Target, a CheY-like receiver domain from Algoriphagus: MQILLIEDDLLEQARFSQTLALLHFEIIIIHAEDGQEALDILTTAKTLPNLILLDLNMPRLNGIEFLKKIRTMPNLKLIPVVVFSTSTNLSDINSCYELGIASFIQKPFDHKLYKETVKSLINYWSIRTLHTITPK

Starting binder, a nanobody: QVQLVESGGGLVQPGGSLRLSCAASGFTFSDARMNWYRQVPGQGLEWVTSIYLSGVTYYADSVKGRFTVSRDNPKSTVSLQMNSLKPEDTGVYYCMAKDVFIINGYHWGQGTQVTVSS

The two are predicted to dock like this:
Amino acid sequence: MQILLIEDDLLEQARFSQTLALLHFEIIIIHAEDGQEALDILTTAKTLPNLILLDLNMPRLNGIEFLKKIRTMPNLKLIPVVVFSTSTNLSDINSCYELGIASFIQKPFDHKLYKETVKSLINYWSIRTLHTITPK
Amino acid sequence: QVQLVESGGGLVQPGGSLRLSCAASGFTFSDARMNWYRQVPGQGLEWVTSIYLSGVTYYADSVKGRFTVSRDNPKSTVSLQMNSLKPEDTGVYYCMAKDVFIINGYHWGQGTQVTVSS
């Protein structure tokens, strides 16, 4: 399984990667620091990710603007997006669901809960039937 | 054995122009987001501009309309055209590459001095 992690904080990226290693998950992670880098990866990659894990608060092409862009792109619009963010803004949550995210998960502060959250997320997406994207 | 080598710095009068170049080797240049940073005397390291894989560009507010970043993937170079230079643009300019397909794929050049003075 291949995840595109969109996260501007390198410490948060390292936390996610280390948590996967602790859980013994063999997940291929591609990391983008912002929405524009994520879009570049998605439009130039040989293979598309199975899941996008998205933080909303980023400096260039923020998370909501990124969602808007990929939802207009036929080859990218069906990739499942899970928002994994510290945001509790109800307007942001509603906007993301209107843009067709699979789930909105608030990042737990607690390390133990963070690990259990990541474990649940990976276990769920590992068994889910994924939508097939028809090449152009 | 990744290398980023900046060149084109120098002394220029206010209102003048300089063109910086950064020659890259030892990695897949077309997979990298290319960036310019500067160290201004008495201040910390400041982001100046980025050019993405697609050619999309972003600029710090302090340089918008005066600076233009470009890349030449066949030659593995990124350039910074600096126009209407001001004394506050004085500093050491660093090229930085981030390979978007490699975790911790950050590489820095050694810097080139730009001095804007009468």
């Amino acid at each position: 399984m291949q995840i595109l992690l969109i996260e501007d904080d390198l410490l948060e990226q390292a936390r996610f990667s280390q948590t996967l290693a602790l859980l013994h998950f063999e997940i291929i992670i591609i990391h983008a620091e912002d929405g524009q880098e994520a879009l570049d990866i998605l439009t130039t990659a040989k293979t598309l990710p199975n899941l996008i894990l998205l933080d909303l608060n980023m400096p260039r092409l923020n998370g909501i603007e990124f969602l808007k862009k990929i939802r207009t792109m036929p080859n990218l619009k069906l990739i499942p997006v899970v928002v994994f963010s510290t945001s509790t803004n109800l307007s942001d949550i509603n906007s993301c669901y209107e843009l067709g995210i699979a789930s909105f998960i608030q990042k737990p502060f607690d390390h133990k809960l963070y690990k259990e959250t990541v474990k649940s997320l990976i276990n769920y997406w590992s068994i889910r039937t994924l939508h097939t994207i028809t090449p152009k | 054995q990744v290398q980023l080598v900046e060149s084109g710095g120098g002394l220029v009068q206010p209102g003048g122009s300089l063109r910086l170049s950064c020659a890259a080797s030892g990695f897949t240049f077309s997979d990298a987001r290319m960036n310019w940073y500067r160290q201004v005397p008495g201040q910390g390291l400041e982001w100046v501009t980025s050019i993405y894989l697609s050619g999309v560009t972003y600029y710090a507010d302090s340089v918008k309309g005066r600076f233009t970043v470009s890349r030449d993937n066949p030659k593995s170079t990124v350039s910074l055209q600096m126009n209407s230079l001001k004394p506050e643009d004085t500093g050491v300019y660093y090229c930085m590459a981030k390979d978007v397909f490699i975790i911790n794929g950050y590489h820095w050049g050694q810097g080139t001095q730009v001095t804007v003075s009468s």

The site on the target comprised helix residues L10, Q13, S17, Q36, E37, D40, I41, T43 and T44, strand residues I29, I30 and H31, and loop residues E33, D34, A45 and R60. All structures and effects on binding described here came from a prediction model, and none was measured in a laboratory. Numbering runs sequentially along each chain and follows no antibody scheme.

In the starting nanobody, R33 in CDR1 and K98 in CDR3 formed salt bridges with the target's E33 and E37. CDR2 met the target's D34, Q36, D40 and R60 through Y52, L53, S54, V56 and Y58. In CDR3, V100 and F101 lay against the target's I41, and Y106 against its L10 and E33. All swaps were in the binder. Each design was built from and compared with the reference, meaning the best design up to that point, initially the starting nanobody.

Predicted affinity after Y52R + I103L stood far below that of the reference. Y52 had hydrogen bonded to the target's D34 and R60 and packed against D34, Q36, E37 and R60, whereas I103 in CDR3 only grazed Q13 and I29. The model could not place the variant reliably. Arginine lacks the ring and may have been repelled by the target's R60, but the paired swaps could not be judged separately.

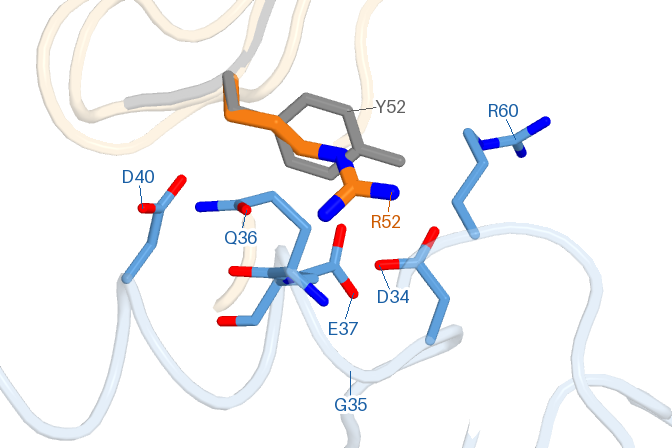
Y52R laid onto the earlier design's pose near target D34, Q36, E37 and R60, with the old side chain gray, the new one orange and target residues blue. Throughout, dashed lines are the polar contacts of just the one model drawn; some don't hold up in repeat predictions, and the text doesn't count them.

Our model suggested that Y58Q + K98T + V100Y severely hindered recognition of the target. Y58 had rested on the target's Q36 and R60, and V100 on E37 and I41. K98 had paired with E33 and E37 and hydrogen bonded to the backbone of H31. No dependable complex emerged. Losing a positive charge beside acidic residues was one plausible cause, as were the lost ring at 58 and the extra bulk at 100.

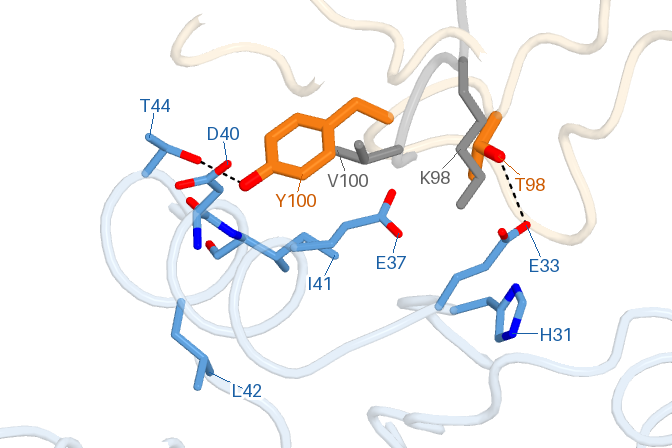
V100Y and K98T with target H31, E33, E37 and I41.

For Y52F, computed binding went sharply downward, and the binder's position on the target became uncertain. Phenylalanine keeps the ring and lacks only the hydroxyl that lets a tyrosine side chain form hydrogen bonds. Because this swap came alone, it suggested that the bonds to the target's D34 and R60 were central to the pose and that ring packing was not enough.

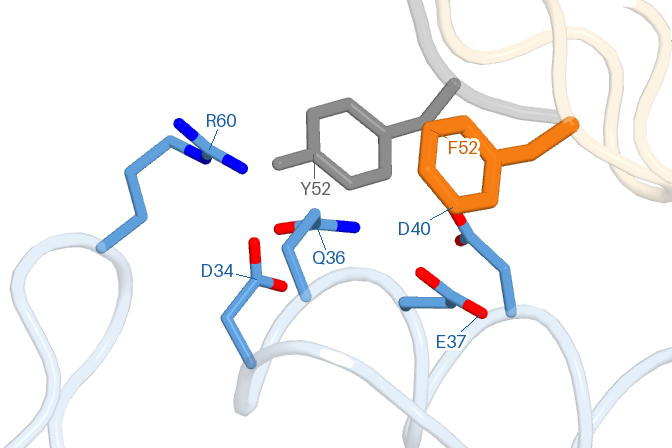
Y52F with target D34, Q36, E37 and R60.

After Y52W + Y58R + K98Y, expected affinity lay well beneath the reference's. The design replaced both CDR2 tyrosines that touched the target's R60, one of them with a like-charged arginine, and removed the lysine that paired with E33 and E37. Tryptophan is larger than tyrosine and holds its hydrogen bond donor elsewhere. Any of these changes could have contributed, and the model gave no trustworthy pose to distinguish them.

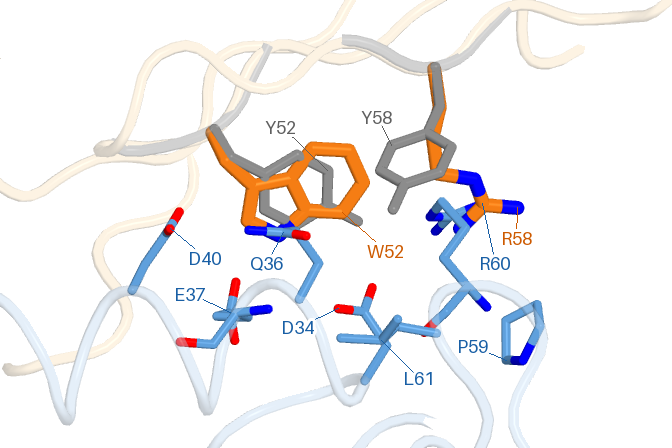
Y52W and Y58R laid onto the earlier design's pose near target D34, Q36, E37 and R60.

The model indicated that R33Y + F101Y greatly impaired recognition. R33 had formed salt bridges with the target's E33 and E37, which a neutral tyrosine cannot do. F101 had lain against I41, where an added hydroxyl might find no polar partner. The variant had no well-defined placement, and although the lost charge seemed the likelier cause, neither swap was isolated.

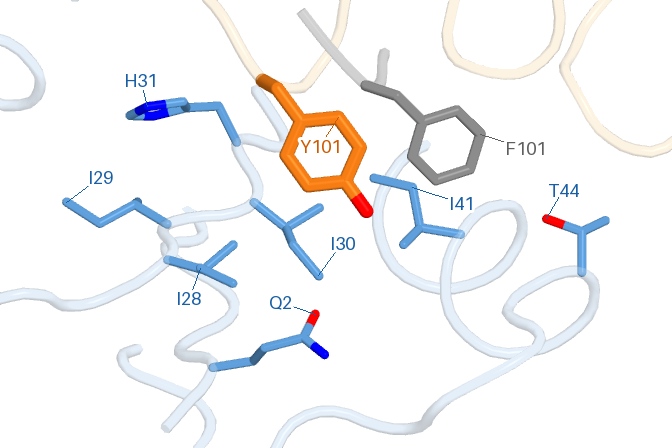
F101Y with target I29, H31, I41 and T44.

With V100I, predicted binding moved upward. Valine had packed against the target's E37 and I41, and isoleucine kept those contacts while also reaching D40. The extra carbon probably filled space along this helix without giving up valine's branched shape. The gain came despite the loss of the hydrogen bond from binder K98 to the backbone of target H31. This design became the reference.

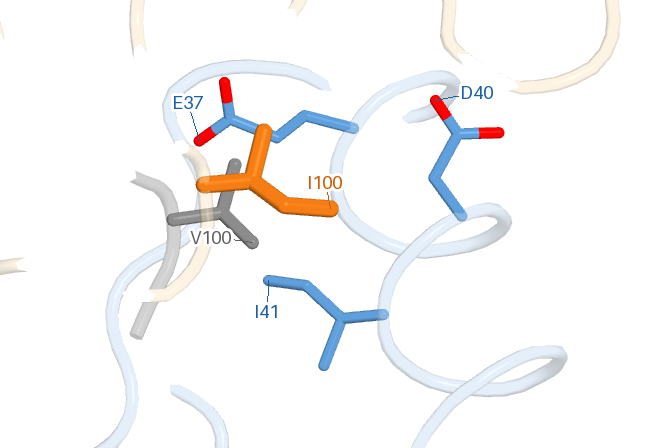
V100I with target E37, D40 and I41.

Modelled affinity after L53K + I100L + F101E fell far short of the new reference. L53 had packed on the target's D40 and hydrogen bonded to it through the backbone. I100 had covered E37, D40 and I41, while F101 now only brushed T44. The model settled on no reliable arrangement. Leucine branches differently from isoleucine, and glutamate brought negative charge toward an already acidic surface, but the individual effects remained unknown.

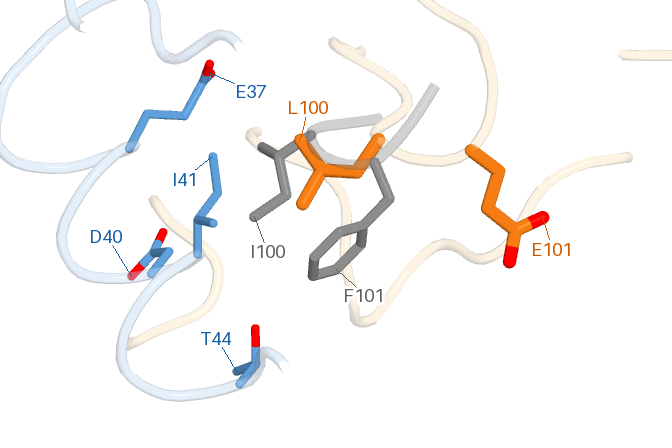
I100L and F101E laid onto the earlier design's pose near target E37, D40, I41 and T44.

Our model suggested that Y52E + S54P strongly hindered recognition. In this reference, Y52 still hydrogen bonded to the target's D34 and R60, and S54 made only light contact with Q36 and D40. The variant's pose was unresolved. Glutamate would have put a negative charge near D34 and E37, and proline may have distorted CDR2, though losing the tyrosine could have been sufficient.

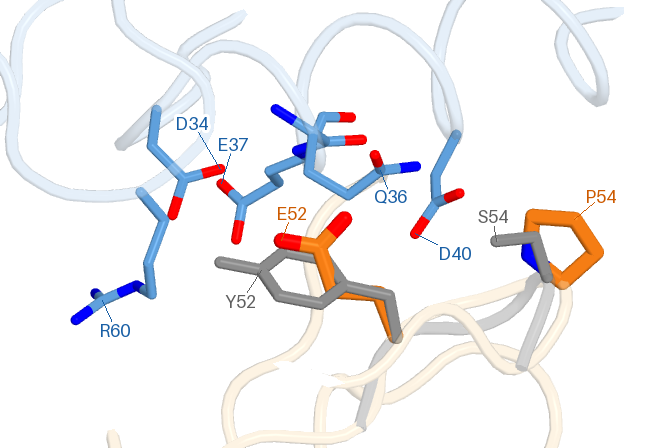
Y52E and S54P laid onto the earlier design's pose near target D34, Q36, E37, D40 and R60.

For Y52R + L53F + I100N, the computed direction of binding was steeply downward. The design gave up the tyrosine's hydrogen bonds, put a bulky ring beside the target's D40 and replaced the nonpolar side chain on I41 with a polar amide. No credible pose was found. The result matched the other replacements of Y52, so it said little about positions 53 and 100.

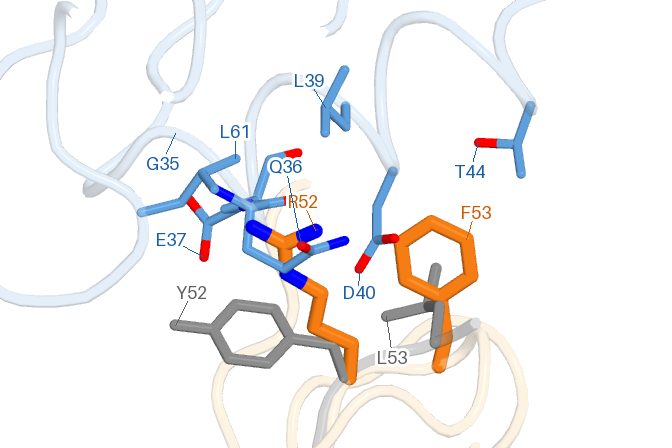
Y52R and L53F laid onto the earlier design's pose near target Q36, E37 and D40.

Predicted affinity after I103F + G105A stood above that of the reference. I103 had made no lasting contact in that reference, whereas F103 packed against the target's Q13 and H31. Position 105 stayed clear of the target as either glycine or alanine, and binder Y52 lost its packing on target D40. The larger ring plausibly helped by spanning a helix and a strand, but alanine might also have steadied CDR3, so the credit belonged to the pair. Both swaps entered the reference.

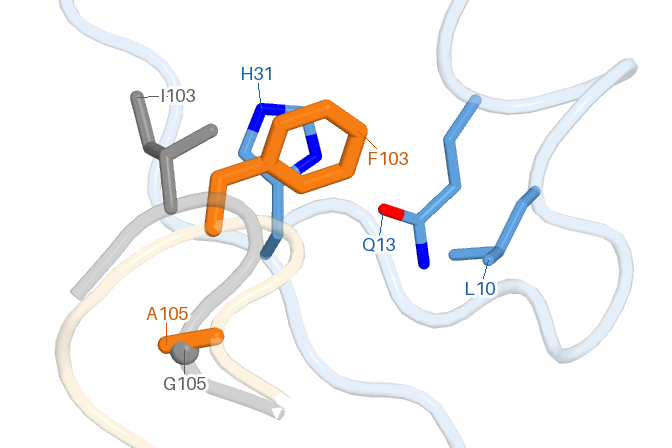
I103F and G105A with target L10, Q13 and H31.

According to the model, L53V left recognition about the same. Like leucine, valine packed against the target's D40 and hydrogen bonded to it through the backbone. A backbone bond needs no particular side chain, which may explain why the shorter residue was tolerated. The reference was unchanged.

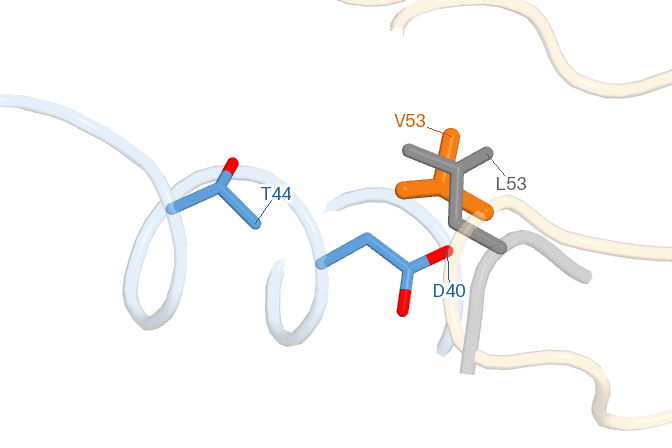
L53V with target D40 and T44.

With S54E, expected binding went downward. In this reference, S54 hydrogen bonded to the target's D40, whereas E54 made no persistent contact. Binder Y106 also lost its packing on target L10. Glutamate is a poor partner for aspartate, and the lost hydrogen bond probably went uncompensated in this setting. The swap was not kept at this step.

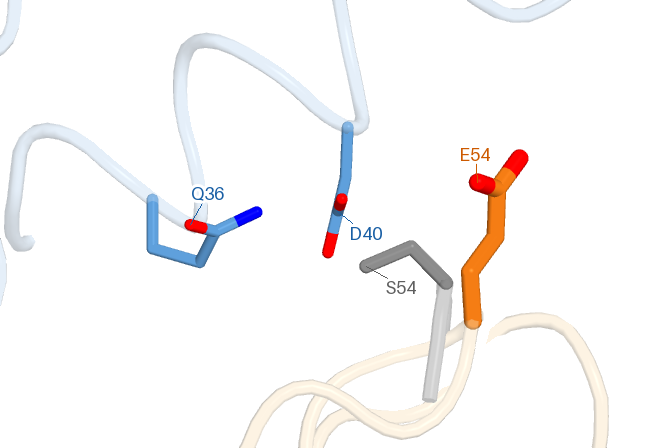
S54E with target Q36 and D40.

Computed affinity after L53V + S54E + V56Y exceeded that of the reference. V53 kept its contacts with the target's D40, E54 packed against D40 despite their like charges, and Y56 lay on Q36 as valine had. Elsewhere, binder F101 gained packing on target T44 and A45, and K98 regained its bond to the H31 backbone. K98 lost its salt bridge to target E33, Y58 lost a hydrogen bond to Q36, and binder R33 no longer sat close to the like-charged target R60.

Since L53V alone had been about neutral and S54E alone unfavorable in the predictions, V56Y was a tempting explanation. It was never tried alone, however, and the scattered contact changes suggested a shift in fit that may have depended on the combination. All three swaps were carried into the reference.

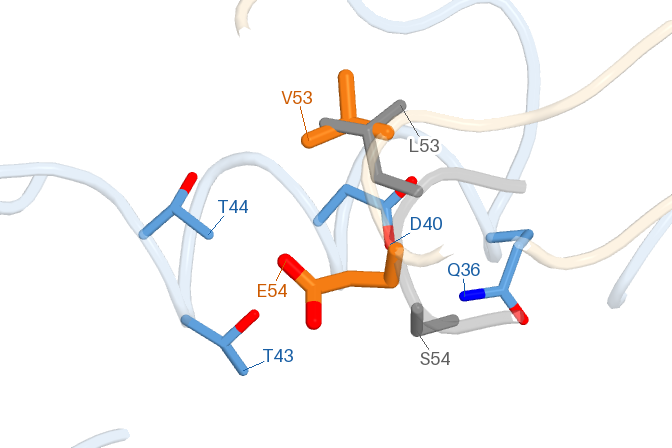
S54E and L53V with target Q36, D40, T43 and T44.

Our model suggested that Y52M badly hindered recognition, leaving no convincing pose. Methionine is flexible and nonpolar, with neither the flat ring that packed against the target's Q36 and E37 nor the hydroxyl to bond with D34 and R60. The changes accumulated elsewhere had apparently not relieved the dependence on this tyrosine.

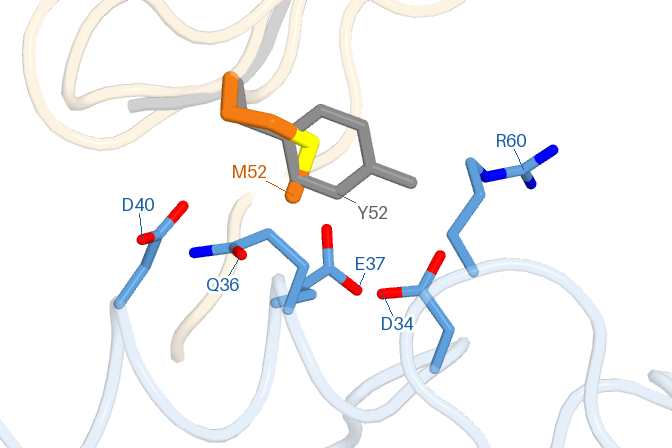
Y52M laid onto the earlier design's pose near target D34, Q36, E37 and R60.

For R33K, predicted binding headed downward. Lysine retained the salt bridges to the target's E33 and E37, added one to D34 and packed on E37, but it also came close to the positive R60. That repulsion, or the loss of arginine's broad, flat charged group, may have outweighed the added pairing. The reference kept R33.

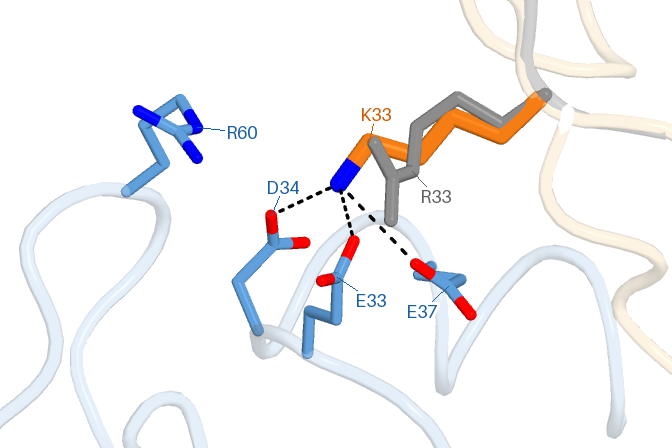
R33K with target E33, D34, E37 and R60.

The best design overall carried L53V + S54E + V56Y + V100I + I103F + G105A. It was predicted to bind far better than the starting nanobody, with moderate confidence in the modelled interface.

Final binder: QVQLVESGGGLVQPGGSLRLSCAASGFTFSDARMNWYRQVPGQGLEWVTSIYVEGYTYYADSVKGRFTVSRDNPKSTVSLQMNSLKPEDTGVYYCMAKDIFIFNAYHWGQGTQVTVSS

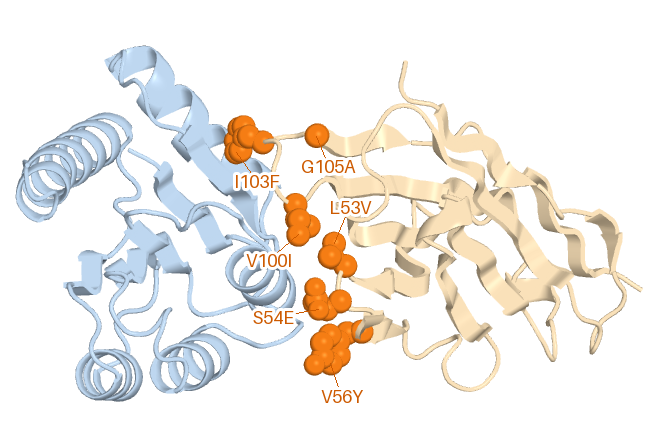
The whole final complex, with the target pale blue, the binder pale orange and side chains that differ from the start shown as orange spheres.

Above all, the predictions favored tyrosine at binder position 52, with its hydroxyl engaging the target's D34 and R60 and its ring against Q36 and E37. They also favored positive side chains facing the target's E33 and E37, with arginine preferred to lysine at 33. Lysine at 98 and tyrosine at 58 were replaced only in combinations, so the case for keeping them was less direct. Binder Y106, against target L10 and E33, was never varied.

Around that polar center, the predictions favored nonpolar packing from CDR3: isoleucine at 100 on the target's E37, D40 and I41, phenylalanine retained at 101 on I41, T44 and A45, and phenylalanine at 103, introduced with A105, on Q13, S17, I29 and H31. Position 53 accepted leucine or valine with its backbone bonded to target D40, while E54 and Y56 were supported only together and alongside V53. The changes to avoid, by these predictions, were replacing Y52, even with phenylalanine, removing the positive charges that faced the acidic patch, and placing glutamate at 54 as a lone swap.